Designing a minibinder against an IS110 family transposase

This site on an IS110 family transposase from Actinomycetes posed a mixed chemical problem: hydrophobic strand residues lay among acidic and basic side chains, so a binder had to cover a greasy surface while accommodating both charges. The structures and binding effects described here were computed, not measured.

Target sequence: MAMDRVIIGAVPHKLSVTIEARDSREILRATGRFGTDARSHRQLLQVARQWPERIWAVDGANGIGRPLTQRLLAEGERVLDVLAKLAARAGQGRP

Starting binder, 89 residues: MPKSLKEILEEMNNASSEEAKKIFDKYIDKLKKEIPKEEFEKFEASIKKEKVSPREALLALYAKIGASGGPYVLEVDEDGNLKLKKKSQ

This is the structural model for those sequences.
């Protein structure tokens, strides 16, 4: 069984962060919703630490997800900037 | 027969690095026409910086869309192209 890198999808909202973690075989390892306060952020990191090889796929890491990204980078985490506007465009239909 | 994203990821897992890149480019081509060029360039830059494989890049898209909690999932249509599709239910 390959214990490869886990990809942690993370979407920041006003008062929460939602995650979906998948391993290299696309198996869902975790889902969750965490508050944005310091205690909740520590809980999120505790969950992530169960996967020693990990990278975060943050929704709009340089835009709406910048605060989350900056906190993760400060902890030494690796972060991908993943296509923030994709879901918004699919959900609308205006030019 | 439409391929699931899981089947595409398995195809890439069994391919050489060069073949995996070609598979990635084929499926992402339609998707990138639906997003702003600036956002796609940011995605590509982060992939390069973190040295993420083409397969991991698709997996990152899959995981992020799942985490959004929205009504859409990323699927492969009958022509083999990545599309957003509304969840059943």

Trial 1 made three edits to the starting binder, the current lead: K6S, E39S and K64A. Lys6 had grazed the target's Glu26, while Glu39 and Lys64 formed salt bridges with its Lys85 and Asp59. The variant was predicted to bring no gain and no loss, and was set aside. On the target, Ser6 hydrogen-bonded to Glu26, Ser39 met Leu83 and Ala64 kept only Val82, so new contacts may have offset the lost bridges.

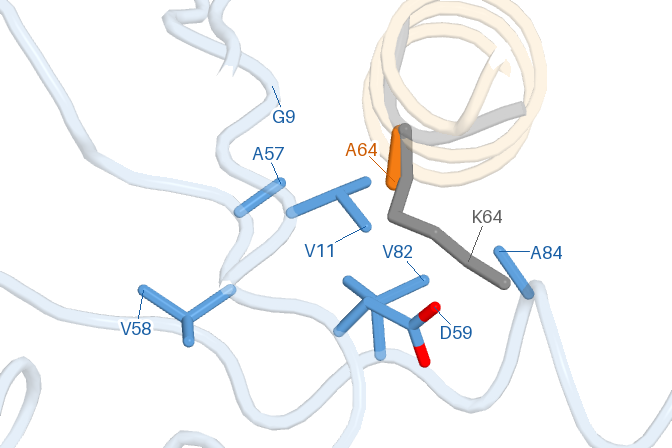
K64A near target Val11, Asp59 and Val82, with the old side chain gray, the new one orange and target residues blue. Dashes in these pictures mark polar contacts in a single prediction; the discussion ignores those that don't recur across predictions.

Trial 2 combined N13K, S46I and K64S. Asn13 had no lasting contact, Ser46 hydrogen-bonded to the backbone of target Asp81, and Lys64 paired with target Asp59. Carrying these edits, the binder was predicted to attach far less firmly. No reliable pose emerged. Isoleucine could not supply serine's hydrogen bond, one possible cause among three edits.

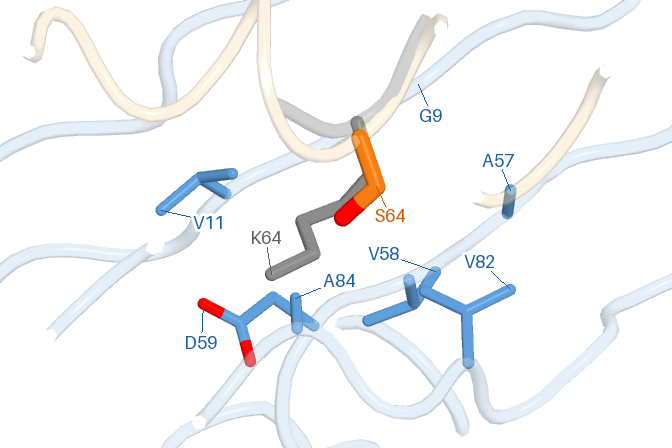
K64S near target Val11, Asp59 and Val82.

Trial 3 paired E10N with Y72F. Glu10 had sat near the target's like-charged Glu26, and Tyr72 hydrogen-bonded to its Ala90 backbone. The predicted effect was neither stronger nor weaker binding, and neither edit was kept. Asn10 skimmed the target and Phe72 lost steady contact. Either both interactions mattered little, or relieved repulsion balanced the lost bond.

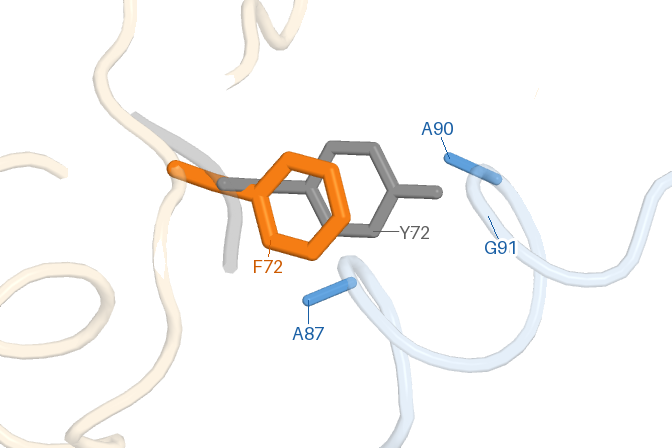
Y72F near target Ala87, Ala90 and Gly91.

Trial 4 introduced E10D, A63P and S68R. Glu10 lay near target Glu26; in helix 4, Ala63 brushed the target's Ile7, Gly9 and Glu20, and Ser68 its Val11 and His13. Grafting these onto the current lead greatly loosened its predicted grip. The pose became uncertain. Proline may have distorted the helix, or arginine crowded the interface.

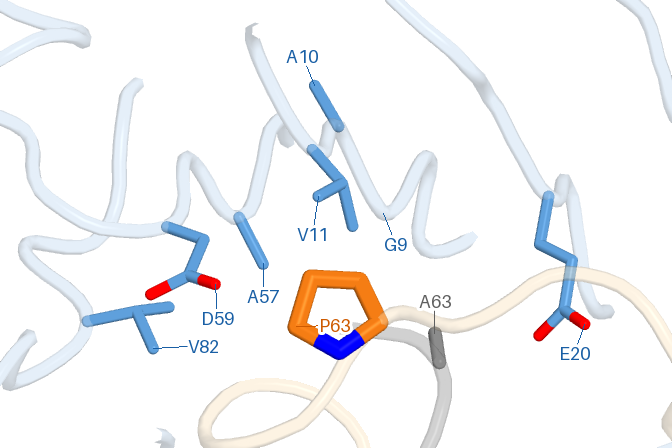
A63P near target Gly9, Val11 and Glu20.

Trial 5 tested L9I and A63K. Leu9 had rested against target Glu26, and Ala63 faced the strand bearing target Gly9. This variant was dropped, with far worse predicted binding. It had no dependable pose. Lysine was plausibly too long for the space over the strand, though L9I was not tested alone.

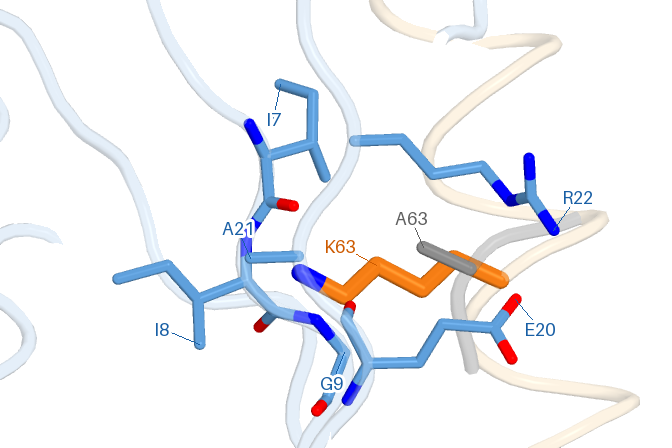
A63K laid onto the earlier pose, near target Ile7, Gly9 and Glu20.

Trial 6 joined E39S with E56K, replacing the salt-bridge partners of target Lys85 and Arg5. With both edits, the binder was expected to attach much less firmly. No convincing pose remained. Since E39S had been tolerated in trial 1, suspicion fell on Lys56, which would put a positive charge beside the target's arginine.

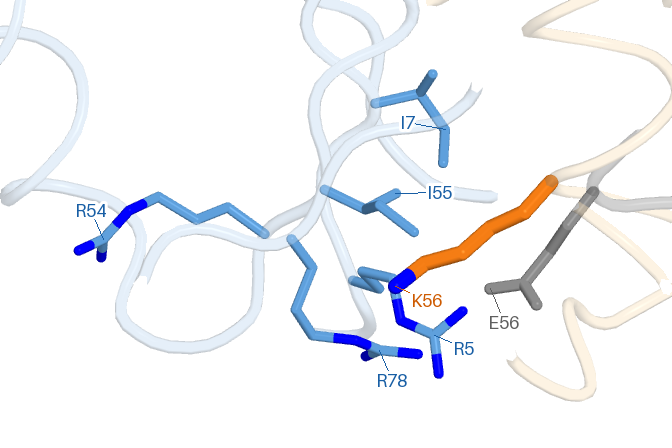
E56K laid onto the earlier pose, near target Arg5, Ile7 and Arg54.

Trial 7 made E10R, S46R and R55Y. Glu10 had neighboured target Glu26, Ser46 bonded to the target's Asp81 backbone, and Arg55 bonded to its Ser24 backbone and paired with Glu26. The computed effect was much weaker binding. The binder could not be placed reliably, perhaps because two backbone hydrogen bonds were disturbed at once.

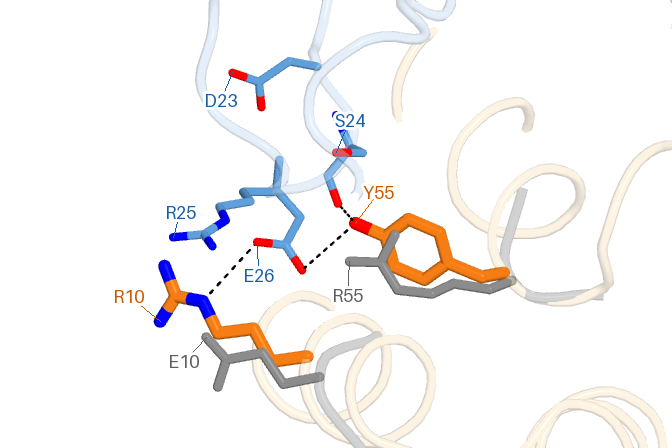
R55Y and E10R near target Ser24, Arg25 and Glu26.

Trial 8 applied E39L and E50L to helix 3, where the glutamates had paired with target Lys85 and Arg78. Adding them to the current lead loosened its modelled grip. Leu39 made only glancing contact. Leu50 lay against target Arg78 and Leu80 but lost the salt bridge, the backbone hydrogen bond and contact with Ile55. Hydrophobic packing apparently did not repay those losses.

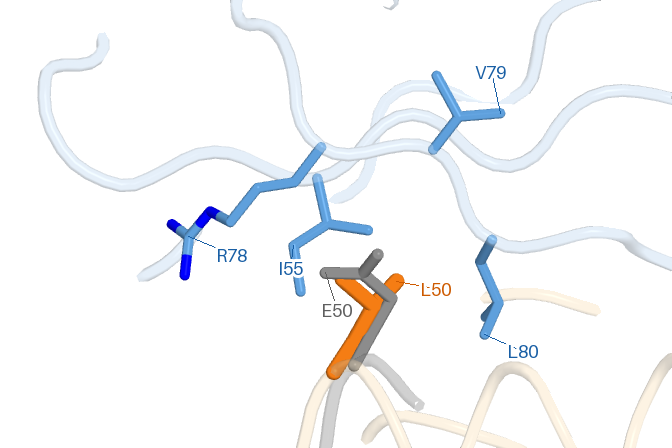
E50L near target Ile55, Arg78 and Leu80.

Trial 9 combined I35Q, E39L and A67V. Ile35 had covered the target's Leu83 and Leu86, Glu39 paired with its Lys85, and Ala67 nestled against its Gly9, Ile19 and Glu20. The variant was predicted to bind far worse and was dropped. No trustworthy pose was found. Glutamine may have suited the leucines poorly, and branched valine may have overfilled alanine's space.

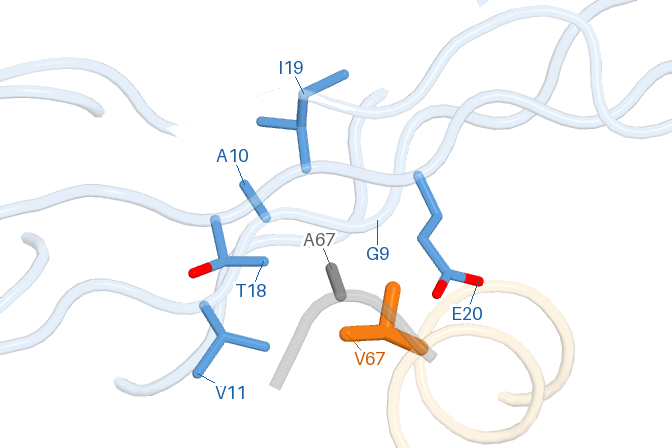
A67V near target Gly9, Ile19 and Glu20.

Trial 10 made the single edit Y62K in helix 4, where tyrosine had leaned on target Arg22. Carrying it, the binder was predicted to attach far more firmly, and it became the current lead. Lys62 still lay against target Arg22, despite their like charges, and formed a salt bridge with target Glu26, which binder Arg55 relinquished. Lysine's flexible reach probably made it a better-placed partner for that acid.

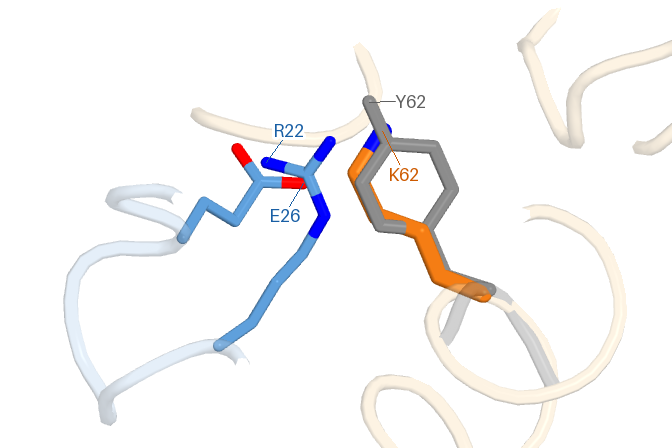
Y62K near target Arg22 and Glu26.

Trial 11 paired K6R with A63D. Lys6 had only light contact with target Glu26, as did Ala63 with target Ile7, Gly9 and Glu20. The expected effect was far weaker binding. The pose was unresolved. Aspartate may have been repelled by the target's Glu20 or been costly to bury, although K6R could also have contributed.

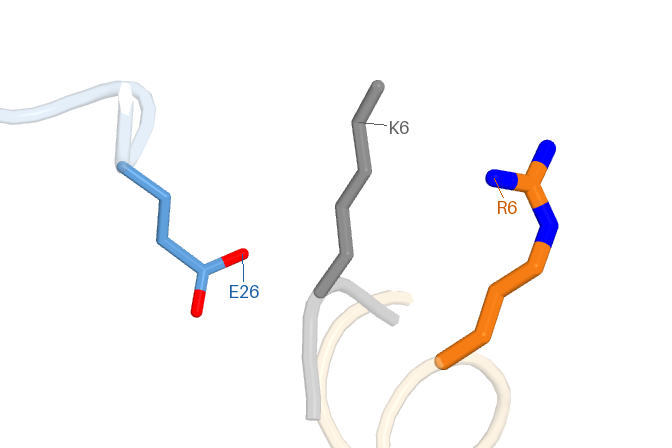
K6R laid onto the earlier pose, near target Glu26.

Trial 12 tested I47V and A63T. In the current lead, Ile47 rested on target Leu80 and Ala63 still only skimmed the strands. Grafting on the pair improved the predicted grip, and both were carried forward. Val47 drew back from target Leu80, while Thr63 settled against target Ile7 and Glu20, and binder Ala60 also reached Ile7. Small, uncharged threonine plausibly filled a gap unsuited to proline, lysine or aspartate, but its effect was not isolated.

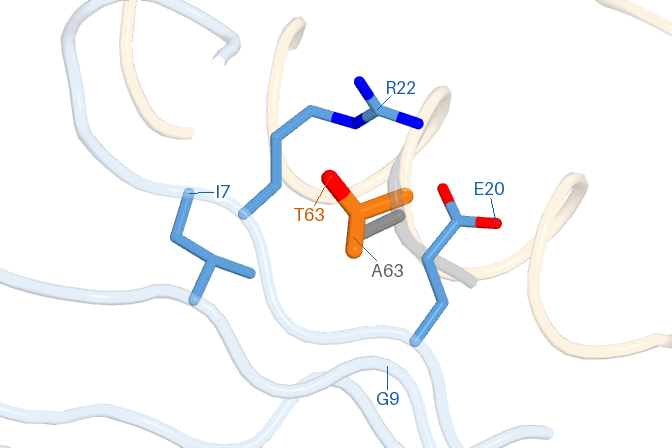
A63T near target Ile7, Gly9, Glu20 and Arg22.

Trial 13 made L5A alone, at a helix 1 position with no steady target contact. The variant was dropped, its predicted binding far worse. Ala5 also stayed clear of the target, and the small contact changes elsewhere did not explain the result. Leucine may have supported the binder's own fold.

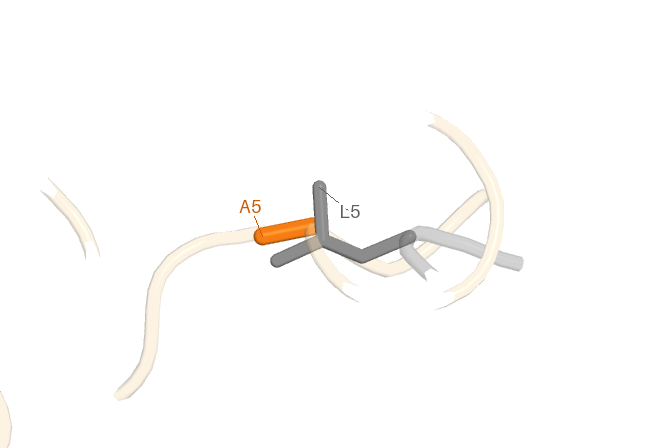
L5A, with no target residue close enough to be drawn.

Trial 14 combined L61M and Y72R. Leu61 had lain against target Leu83, and Tyr72 bonded to the backbone of target Ala90. With these edits, the binder was expected to attach much less firmly. Met61 shifted to target Leu86, Arg72 grazed target Thr31 and Arg33, and binder Leu84 lost its contacts. Disturbed packing along this edge seemed a likelier cause than the missing tyrosine bond, which trial 3 had also removed.

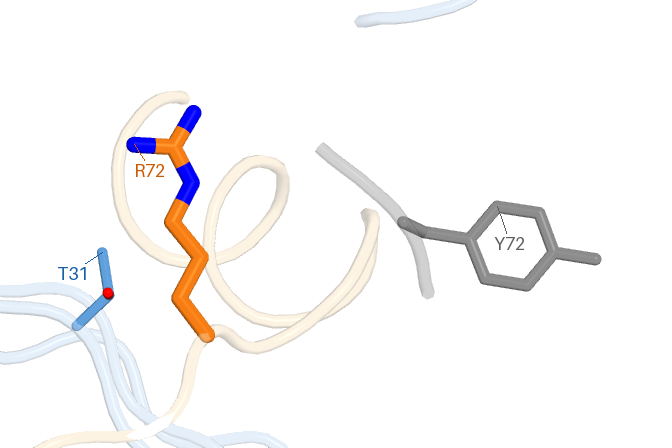
Y72R near target Thr31, with the old binder laid onto the new pose.

Trial 15 introduced K6S, E39S and G70L. Lys6 had brushed target Glu26, Glu39 rested against target Lys85, and Gly70 lay in a loop without steady contact. The predicted effect was stronger binding, and the variant became the current lead. Ser6 hydrogen-bonded to target Glu26, Ser39 skimmed target Leu83 and Ala84, and Leu70 gained no lasting contact. The new bond may have helped, but both serines had appeared without net gain in trial 1, so retaining Lys64 or changing the loop may also have mattered.

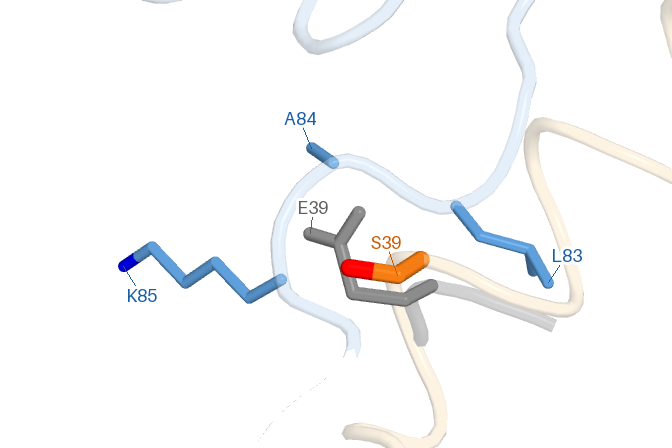
E39S near target Leu83, Ala84 and Lys85.

Trial 16 paired S46R with A67S. Ser46 had bonded to the target's Asp81 backbone, and Ala67 fitted against its Gly9, Ile19 and Glu20. Adding these to the current lead greatly loosened its modelled grip. Arg46 bonded to the backbone of target Val79 instead, losing Asp81, while Ser67 kept alanine's contacts and added a bond to the target's Ala10 backbone. Every variant replacing Ser46 had fared badly, suggesting a need for a small hydrogen-bonding residue, though none changed it alone.

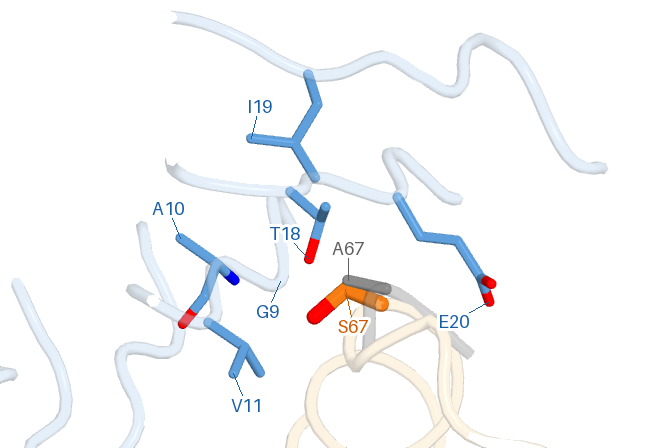
A67S near target Gly9, Ala10, Ile19 and Glu20.

The best design came from trial 15 and carried K6S, E39S, I47V, Y62K, A63T and G70L. It was predicted to bind far better than the start, with a confidently modelled interface.

Final sequence: MPKSLSEILEEMNNASSEEAKKIFDKYIDKLKKEIPKESFEKFEASVKKEKVSPREALLALKTKIGASGLPYVLEVDEDGNLKLKKKSQ

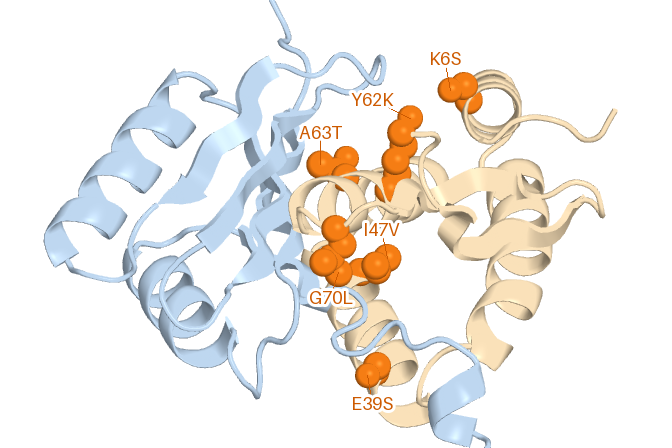
The final complex, with the target pale blue, the binder pale orange and side chains that differ from the start as orange spheres.

The predictions favored a close fit of helix 4 against the target's Ile7, Gly9 and Glu20, with small residues at binder positions 63 and 67, here threonine and alanine. Hydrophobic Ile35, Phe43 and Leu61 covered the target's Val82, Leu83 and Leu86 between them, and Ser46 bonded to its Asp81 backbone. Among the charges, the clearest preference was for Lys62 opposite target Glu26, with binder Glu50 and Glu56 facing target Arg78 and Arg5. Binder Lys64 paired with target Asp59 but had been replaced without net loss, and position 39 did not need its acid. The predictions argued against shrinking binder Leu5 and, less certainly because those edits came in groups, against bulk at 46, replacing the acids at 50 or 56, changes at 67, and charge or proline at 63.